# Fitting a helical minibinder to a Burkholderiaceae transcriptional regulator

The site on this helix-turn-helix transcriptional regulator from Burkholderiaceae posed a mixed chemical problem. Greasy helical surfaces lay beside charged side chains and exposed backbone, so a binder had to cover hydrocarbon without stranding polar groups. All structures and binding outcomes here were computed, and none was measured in an assay.

Target sequence: MDSNLVVRALGALAHEARLAIFRALVVAGPEGLPAGAIAQQIGLSPSSLSFHLKDLAHADLVTARQDGRFIYYAANFESMSGLIRFLTENCCAGAACGVPAAPDCCGGGA

Starting binder, 68 residues: SNLLIELLEIQIDLLKRMAKEMPKKEMKEILEEHKDMFKRAKERSKSPEMKKALQDAIDEIEEIMKNL

Backbone model:
């Protein structure tokens, strides 16, 4: 996972609503959830959810599939695993990450 | 500065969900890779909070492996 995609993914997840959406999709599993169910579960308007899902999809953190009339969104395990690998290998190895809002593990606390 | 800790927790939840559906052999390889990655990160981390979070993640992975 290159650093540009990492910055995009961290930016997408550094937002309370987007992080909550992502957690809900993880719990739902590979089948995912349609947008209406996500909106109800998170308490967002359809338009706000649409923007957040677009940001998460642009960061490759969620996938979308059409099943009949509905679009189902699911968490992307491979993208998330790549993000975790990048952070644990680059932030926790003592190297400067150069990533905004970098985690504490690399000594960049505060 | 707890975003990485939250991401570690989310990754563990993803691994638990995958363990319900993936073939055992593939799942064991994924779990061992994550465990090794987290062990190396724990040894290099300067943060006691992060070391604890990584150890907790390692313990969760071992529990998933036991229940495959």

The starting binder laid its first helix across target Phe22, Val26, Phe77, Met80 and Ile84, and its second against target Arg85 and Thr88. Each design mutated the baseline, the best binder so far, and was compared with it.

## The second helix and the end of the first

I30M/H34V/F38I ranked far worse than the starting binder. Binder Ile30 had packed on target Phe77 and binder Phe38 on target Ile84 and Thr88, while binder His34 only grazed the surface. No reliable pose emerged, so the cause could not be traced to one mutation.

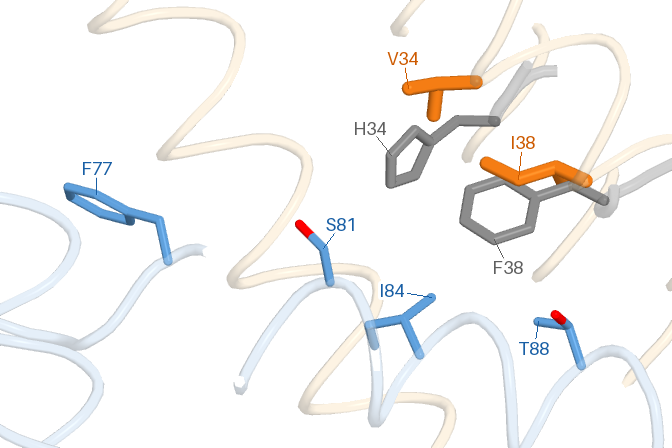
F38I and H34V near target Phe77, Ser81, Ile84 and Thr88, with old side chains gray, new ones orange and target residues blue. Each close-up shows one of several predicted models, with close polar atoms joined by dashes; the text counts only contacts that most of the models share.

R17Q/E21I was predicted to improve binding and became the baseline. Binder Gln17 kept the arginine's hydrogen bond to the target Val27 backbone and its packing on Gly29, but gave up a backbone bond to Ala28 and a salt bridge with Glu31. Binder Ile21 still packed on target Pro30 and no longer placed a negative charge near Glu31. Relief of that repulsion may have helped, though neither mutation was tried alone.

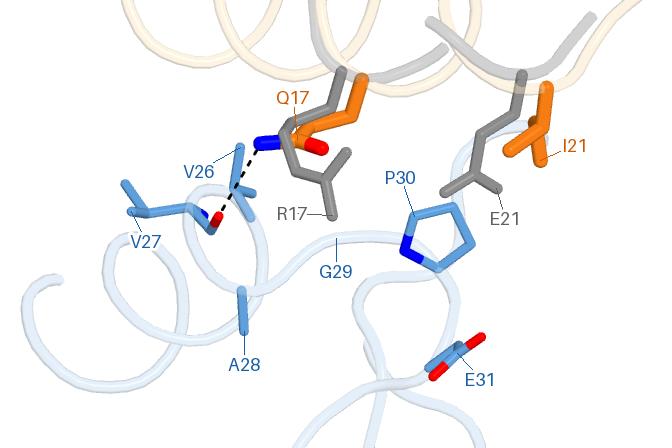
R17Q and E21I beside target Val27, Gly29, Pro30 and Glu31.

S1T/L15H/M18Y was predicted to bind worse. Binder His15 and Tyr18 both stayed on target Phe77, the tyrosine also reaching Pro30, and binder position 1 remained free. Despite added packing elsewhere, binder Gln11 lost its hydrogen bond to target Ser81, a possible cost.

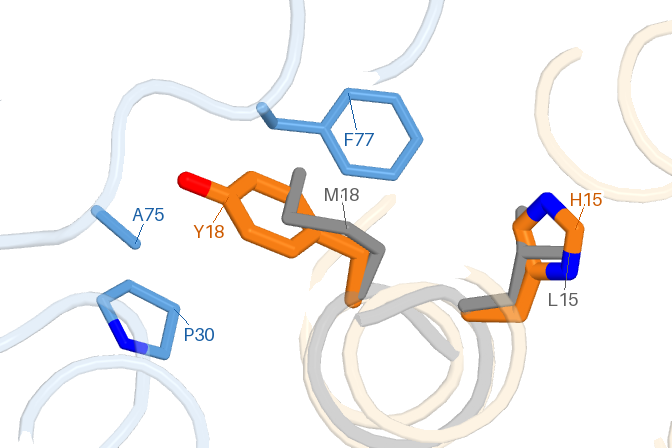
M18Y and L15H near target Pro30, Ala75 and Phe77.

## Along the first helix and its flanks

I5V/D13E/E49I ranked about level with the baseline, which was kept. The longer binder Glu13 packed on target Val26 and Val27, where aspartate had only brushed Val26, but this brought no evident gain. Binder positions 5 and 49 made no lasting contact before or after.

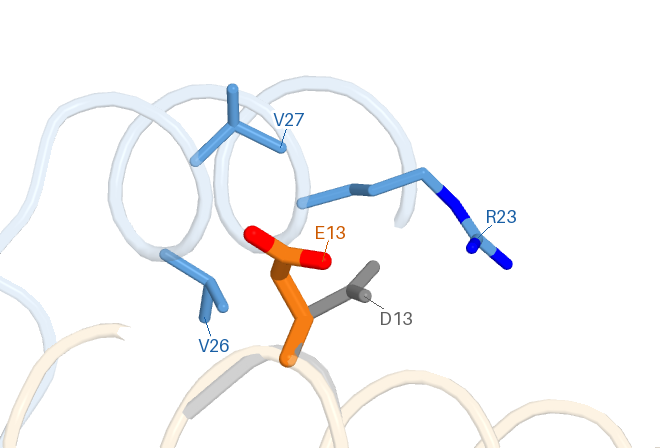
D13E beside target Arg23, Val26 and Val27.

L7K/D13Q was predicted to destabilize the complex severely. Binder Leu7 had rested on target Met80 in a hydrophobic patch, whereas binder Asp13 was peripheral. The variant had no dependable pose, but the cost of burying a lysine charge was the likelier explanation.

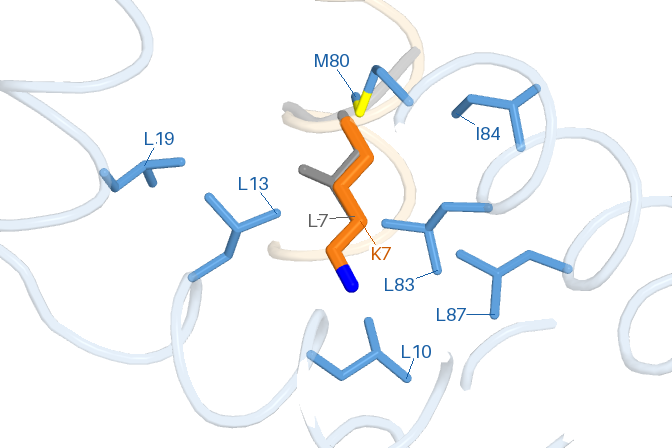
L7K, overlaid on the baseline pose, among target Leu13, Met80, Leu83 and Ile84.

L4M/D13E left predicted binding essentially unchanged. Binder Met4 kept the leucine's contacts with target Leu87 and Cys105 and added Pro103, while binder Glu13 again reached the two target valines. A flexible hydrophobe seemed an adequate substitute at position 4, and the baseline stood.

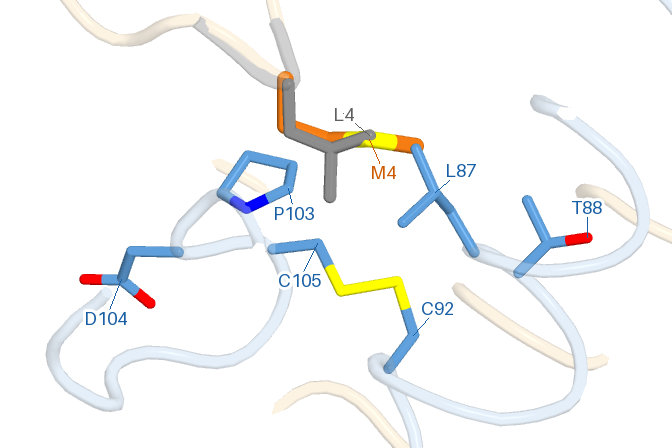
L4M near target Leu87, Pro103 and Cys105.

I30V/K46R also made no appreciable difference to the ranking. Binder position 30 only skimmed target Phe77 in this baseline, as did the valine. In the binder's loop, position 46 traded a glancing contact with target Cys106 for one with Gly108. Both mutations were conservative and marginal to the interface.

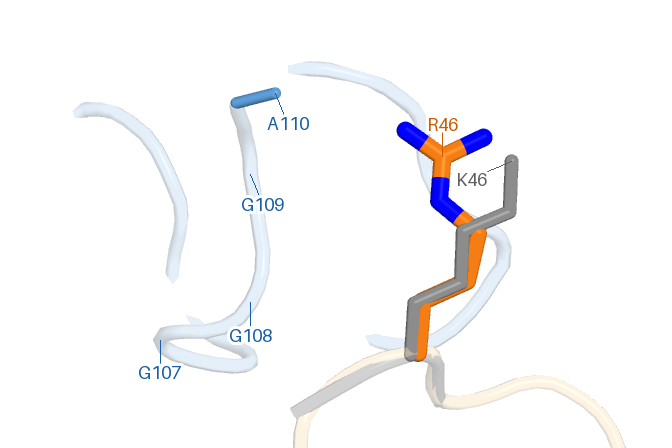
K46R near target Gly107, Gly108 and Gly109.

L3A/E9S/K46W was expected to reduce affinity. Binder Ala3 lost the leucine's light contacts with target Leu10, Leu13, Ala14 and Leu19. Binder Ser9 remained near target Arg23 without a complementary charge, and binder Trp46 found no steady partner. Binder Leu4 also left target Cys105, so several small losses may have added up.

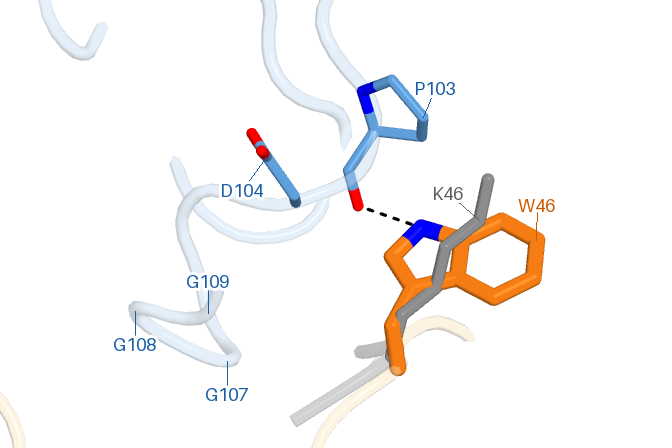
K46W near target Pro103, Asp104 and Gly107.

## The central groove and its borders

L4Q/Q17L/F38R ranked far below the baseline and could not be placed with confidence. It put polar groups at binder positions 4 and 38, which had covered target Leu87 and Ile84 respectively. It also removed the binder amide that bonded to the target Val27 backbone. Any of these mismatches could have contributed.

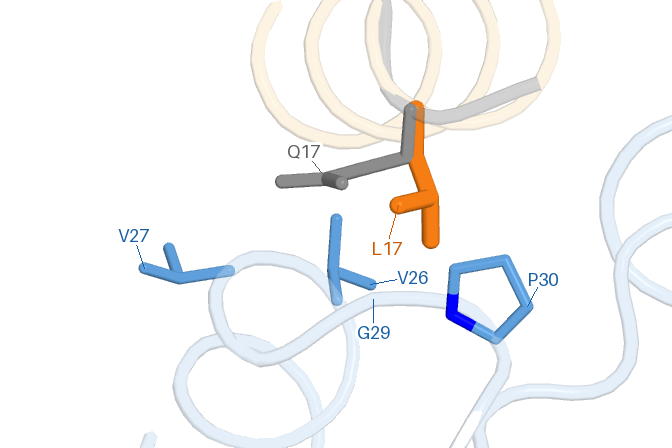
Q17L, overlaid on the baseline pose, beside target Val26, Val27, Gly29 and Pro30.

For L4V/L7W/H34L, the prediction was much weaker binding. The binder side chain on target Leu87 was shortened, the one on target Met80 greatly enlarged, and the histidine near target Ser81 made nonpolar. With no trustworthy pose, crowding by tryptophan was only a conjecture, but added hydrophobic bulk was evidently not enough.

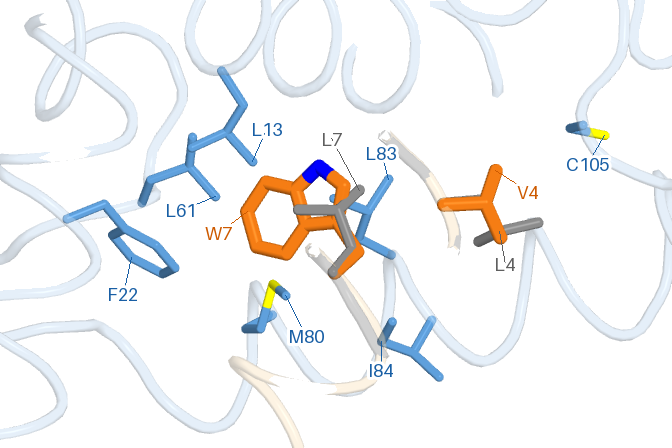
L7W and L4V, overlaid on the baseline pose, near target Phe22, Met80, Ile84 and Cys105.

L4M/Q11K/S45T was predicted to impair binding greatly, and its pose was uncertain. Binder Met4 had been tolerated earlier, which pointed to the other mutations. Binder Gln11 had bonded to target Ser81 while packing on Ile84, a snug setting for a lysine charge. Binder Ser45 had bonded to the target Cys106 backbone, which branched threonine might have approached less easily.

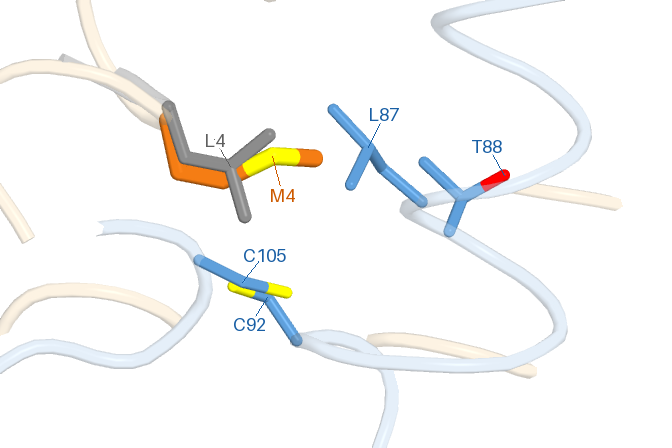
L4M near target Leu87, Thr88, Cys92 and Cys105.

L7R/A41S/K46E ranked far worse, with no settled pose. Like the earlier lysine, binder Arg7 directed a charge toward the greasy surroundings of target Met80, a probable liability. Binder Ser41 also added polarity against target Thr88 and Cys92, and binder Glu46 reversed a peripheral charge.

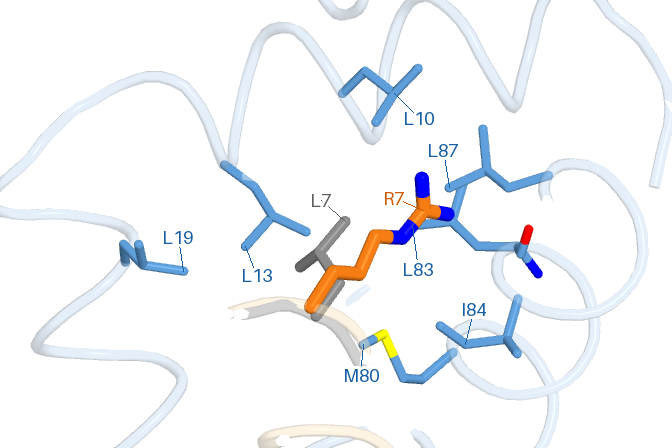
L7R, overlaid on the baseline pose, among target Leu13, Met80, Leu83 and Ile84.

D13E/E32L/A41G was predicted to bind about as well as the baseline and was not retained. Binder Glu13 once more packed on target Val26 and Val27, and binder Leu32 stayed clear of the target. Binder Gly41 loosened contact with target Thr88 and Cys92 while binder Met37 gained target Ile84, suggesting that the alanine's methyl was dispensable here.

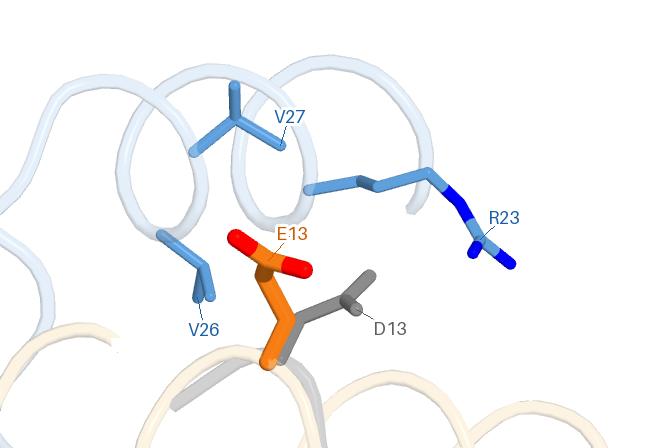
D13E alongside target Arg23, Val26 and Val27.

A large drop in affinity was expected for E9R/I10A/F38L, which gave no credible pose. Binder Ile10 had bridged target Phe22, Arg23, Val26 and Met80, a space alanine could hardly fill. Binder Arg9 also brought like charge toward target Arg23, and binder Leu38 replaced the ring on target Ile84 and Thr88.

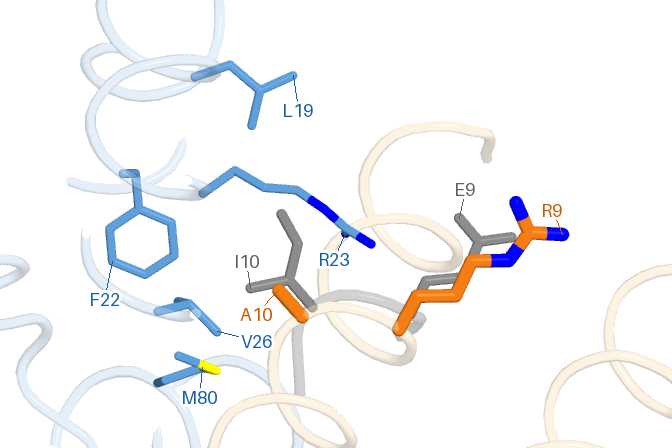
I10A and E9R near target Leu19, Phe22, Arg23, Val26 and Met80.

F38I/S45E was predicted to destabilize the complex strongly. Binder Ile38 failed to hold the phenylalanine's contacts with target Ile84 and Thr88, and binder Glu45 lost the serine's bond to the target Cys106 backbone. Every design replacing Phe38 had fared badly, suggesting that the ring's reach mattered, although other mutations always accompanied its loss.

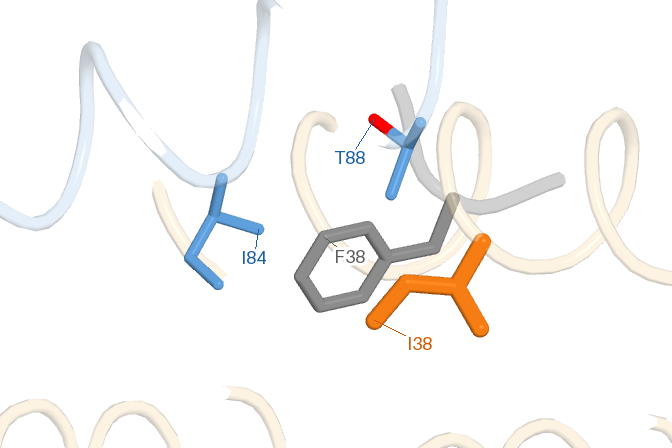
F38I beside target Ile84 and Thr88.

L8K/Q17M ranked much worse and lacked a convincing pose. Binder Lys8 introduced charge where leucine had lightly touched target Ile84. Binder Met17, like the earlier leucine, had no side-chain donor for the target Val27 backbone. Both arginine and glutamine had made that bond, consistent with a preference for a donor there.

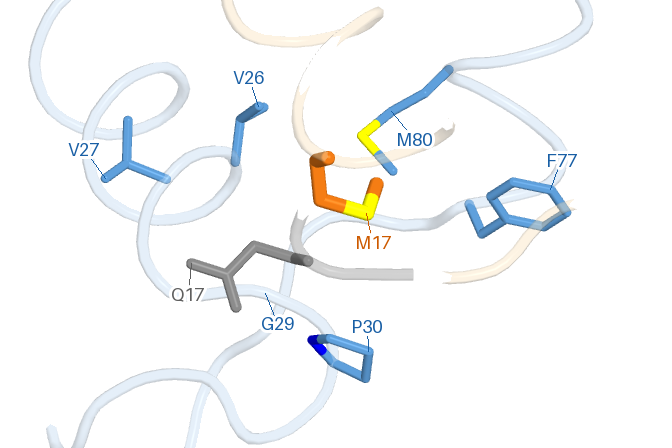
Q17M near target Val26, Val27, Gly29 and Phe77.

## The surfaces around target Arg23 and Phe77

E6L/E9R/L15G was predicted to impair binding. Binder Leu6 only brushed target Leu19 and Arg23, and binder Arg9 lost the glutamate's faint contact with Arg23. Binder Gly15 gave up most of the packing on target Phe77 and may have loosened the helix. New packing by binder Gln11 and Leu14 did not compensate.

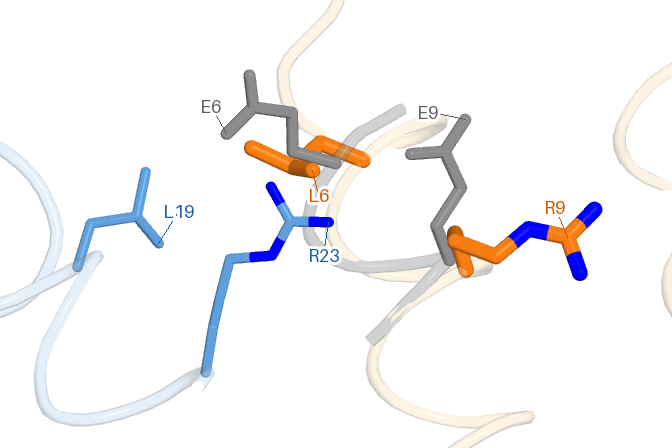
E6L and E9R beside target Leu19 and Arg23.

I30L/H34Y ranked worse than the baseline. Binder Tyr34 formed a hydrogen bond to target Ser81 while binder Gln11 lost its own, apparently an exchange rather than a gain. Binder Leu30 grazed target Arg85 instead of Phe77, and binder Leu15 and Ile21 lost their packing on target Phe77 and Pro30, respectively.

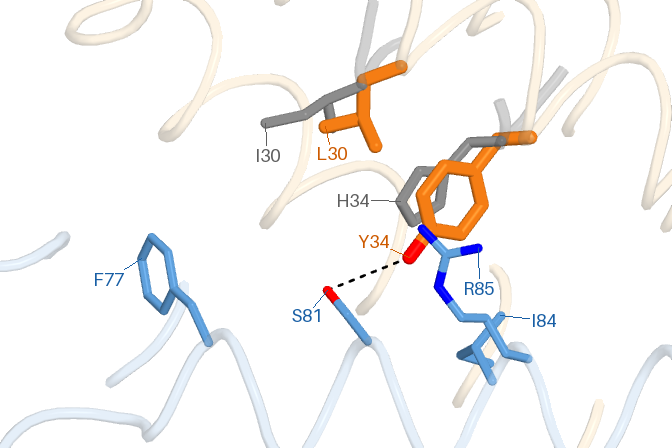
H34Y and I30L near target Phe77, Ser81, Ile84 and Arg85.

L14V/I30R/L54Y was expected to enhance affinity and became the baseline. Binder Arg30 replaced a marginal contact with a salt bridge to target Glu78. The smaller binder Val14 still packed on target Val26, Phe77 and Met80, and binder Tyr54 just reached target Thr88. Binder Glu6 and Ile10 gained target Leu19, while binder Leu4, Leu15 and Ala41 each lost a contact. The salt bridge was a plausible contributor, but no variant isolated it.

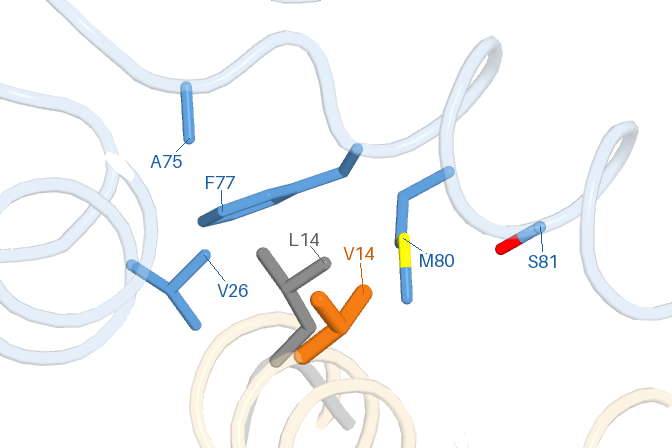
L14V among target Val26, Phe77 and Met80.

## The assembled interface

The best design combined R17Q/E21I with L14V/I30R/L54Y. It ranked far better than the starting binder, and its interface was modelled with confidence.

Final binder: SNLLIELLEIQIDVLKQMAKIMPKKEMKERLEEHKDMFKRAKERSKSPEMKKAYQDAIDEIEEIMKNL

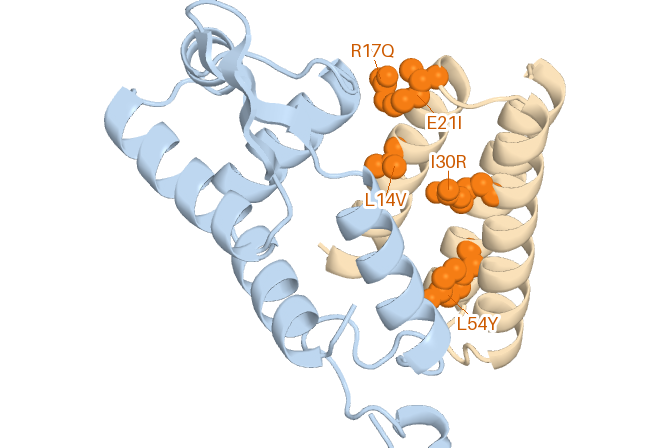
The final complex, with the target pale blue, the binder pale orange and side chains differing from the start as orange spheres.

The predictions favored a well-fitted hydrophobic center: binder Leu7 on target Met80, Ile10 between target Leu19, Phe22 and Val26, Val14 and Met18 on target Phe77, and Phe38 on target Ile84 and Thr88. At binder position 4, either leucine or methionine covered target Leu87.

They also favored two polar anchors, binder Gln11 bonded to target Ser81 and a donor at binder position 17 for the target Val27 backbone. Around the rim, the best model paired binder Glu9 and Asp13 with target Arg23, binder Arg30 with target Glu78, and binder Arg40 with target Glu89. Uncharged binder Ile21 sat on target Pro30.

The changes to avoid, judged only from designs with several mutations, were charge or great bulk at binder position 7, truncation of Ile10, replacement of Phe38, and loss of either polar anchor. Extra packing at the edges, as with binder Glu13, brought no predicted benefit.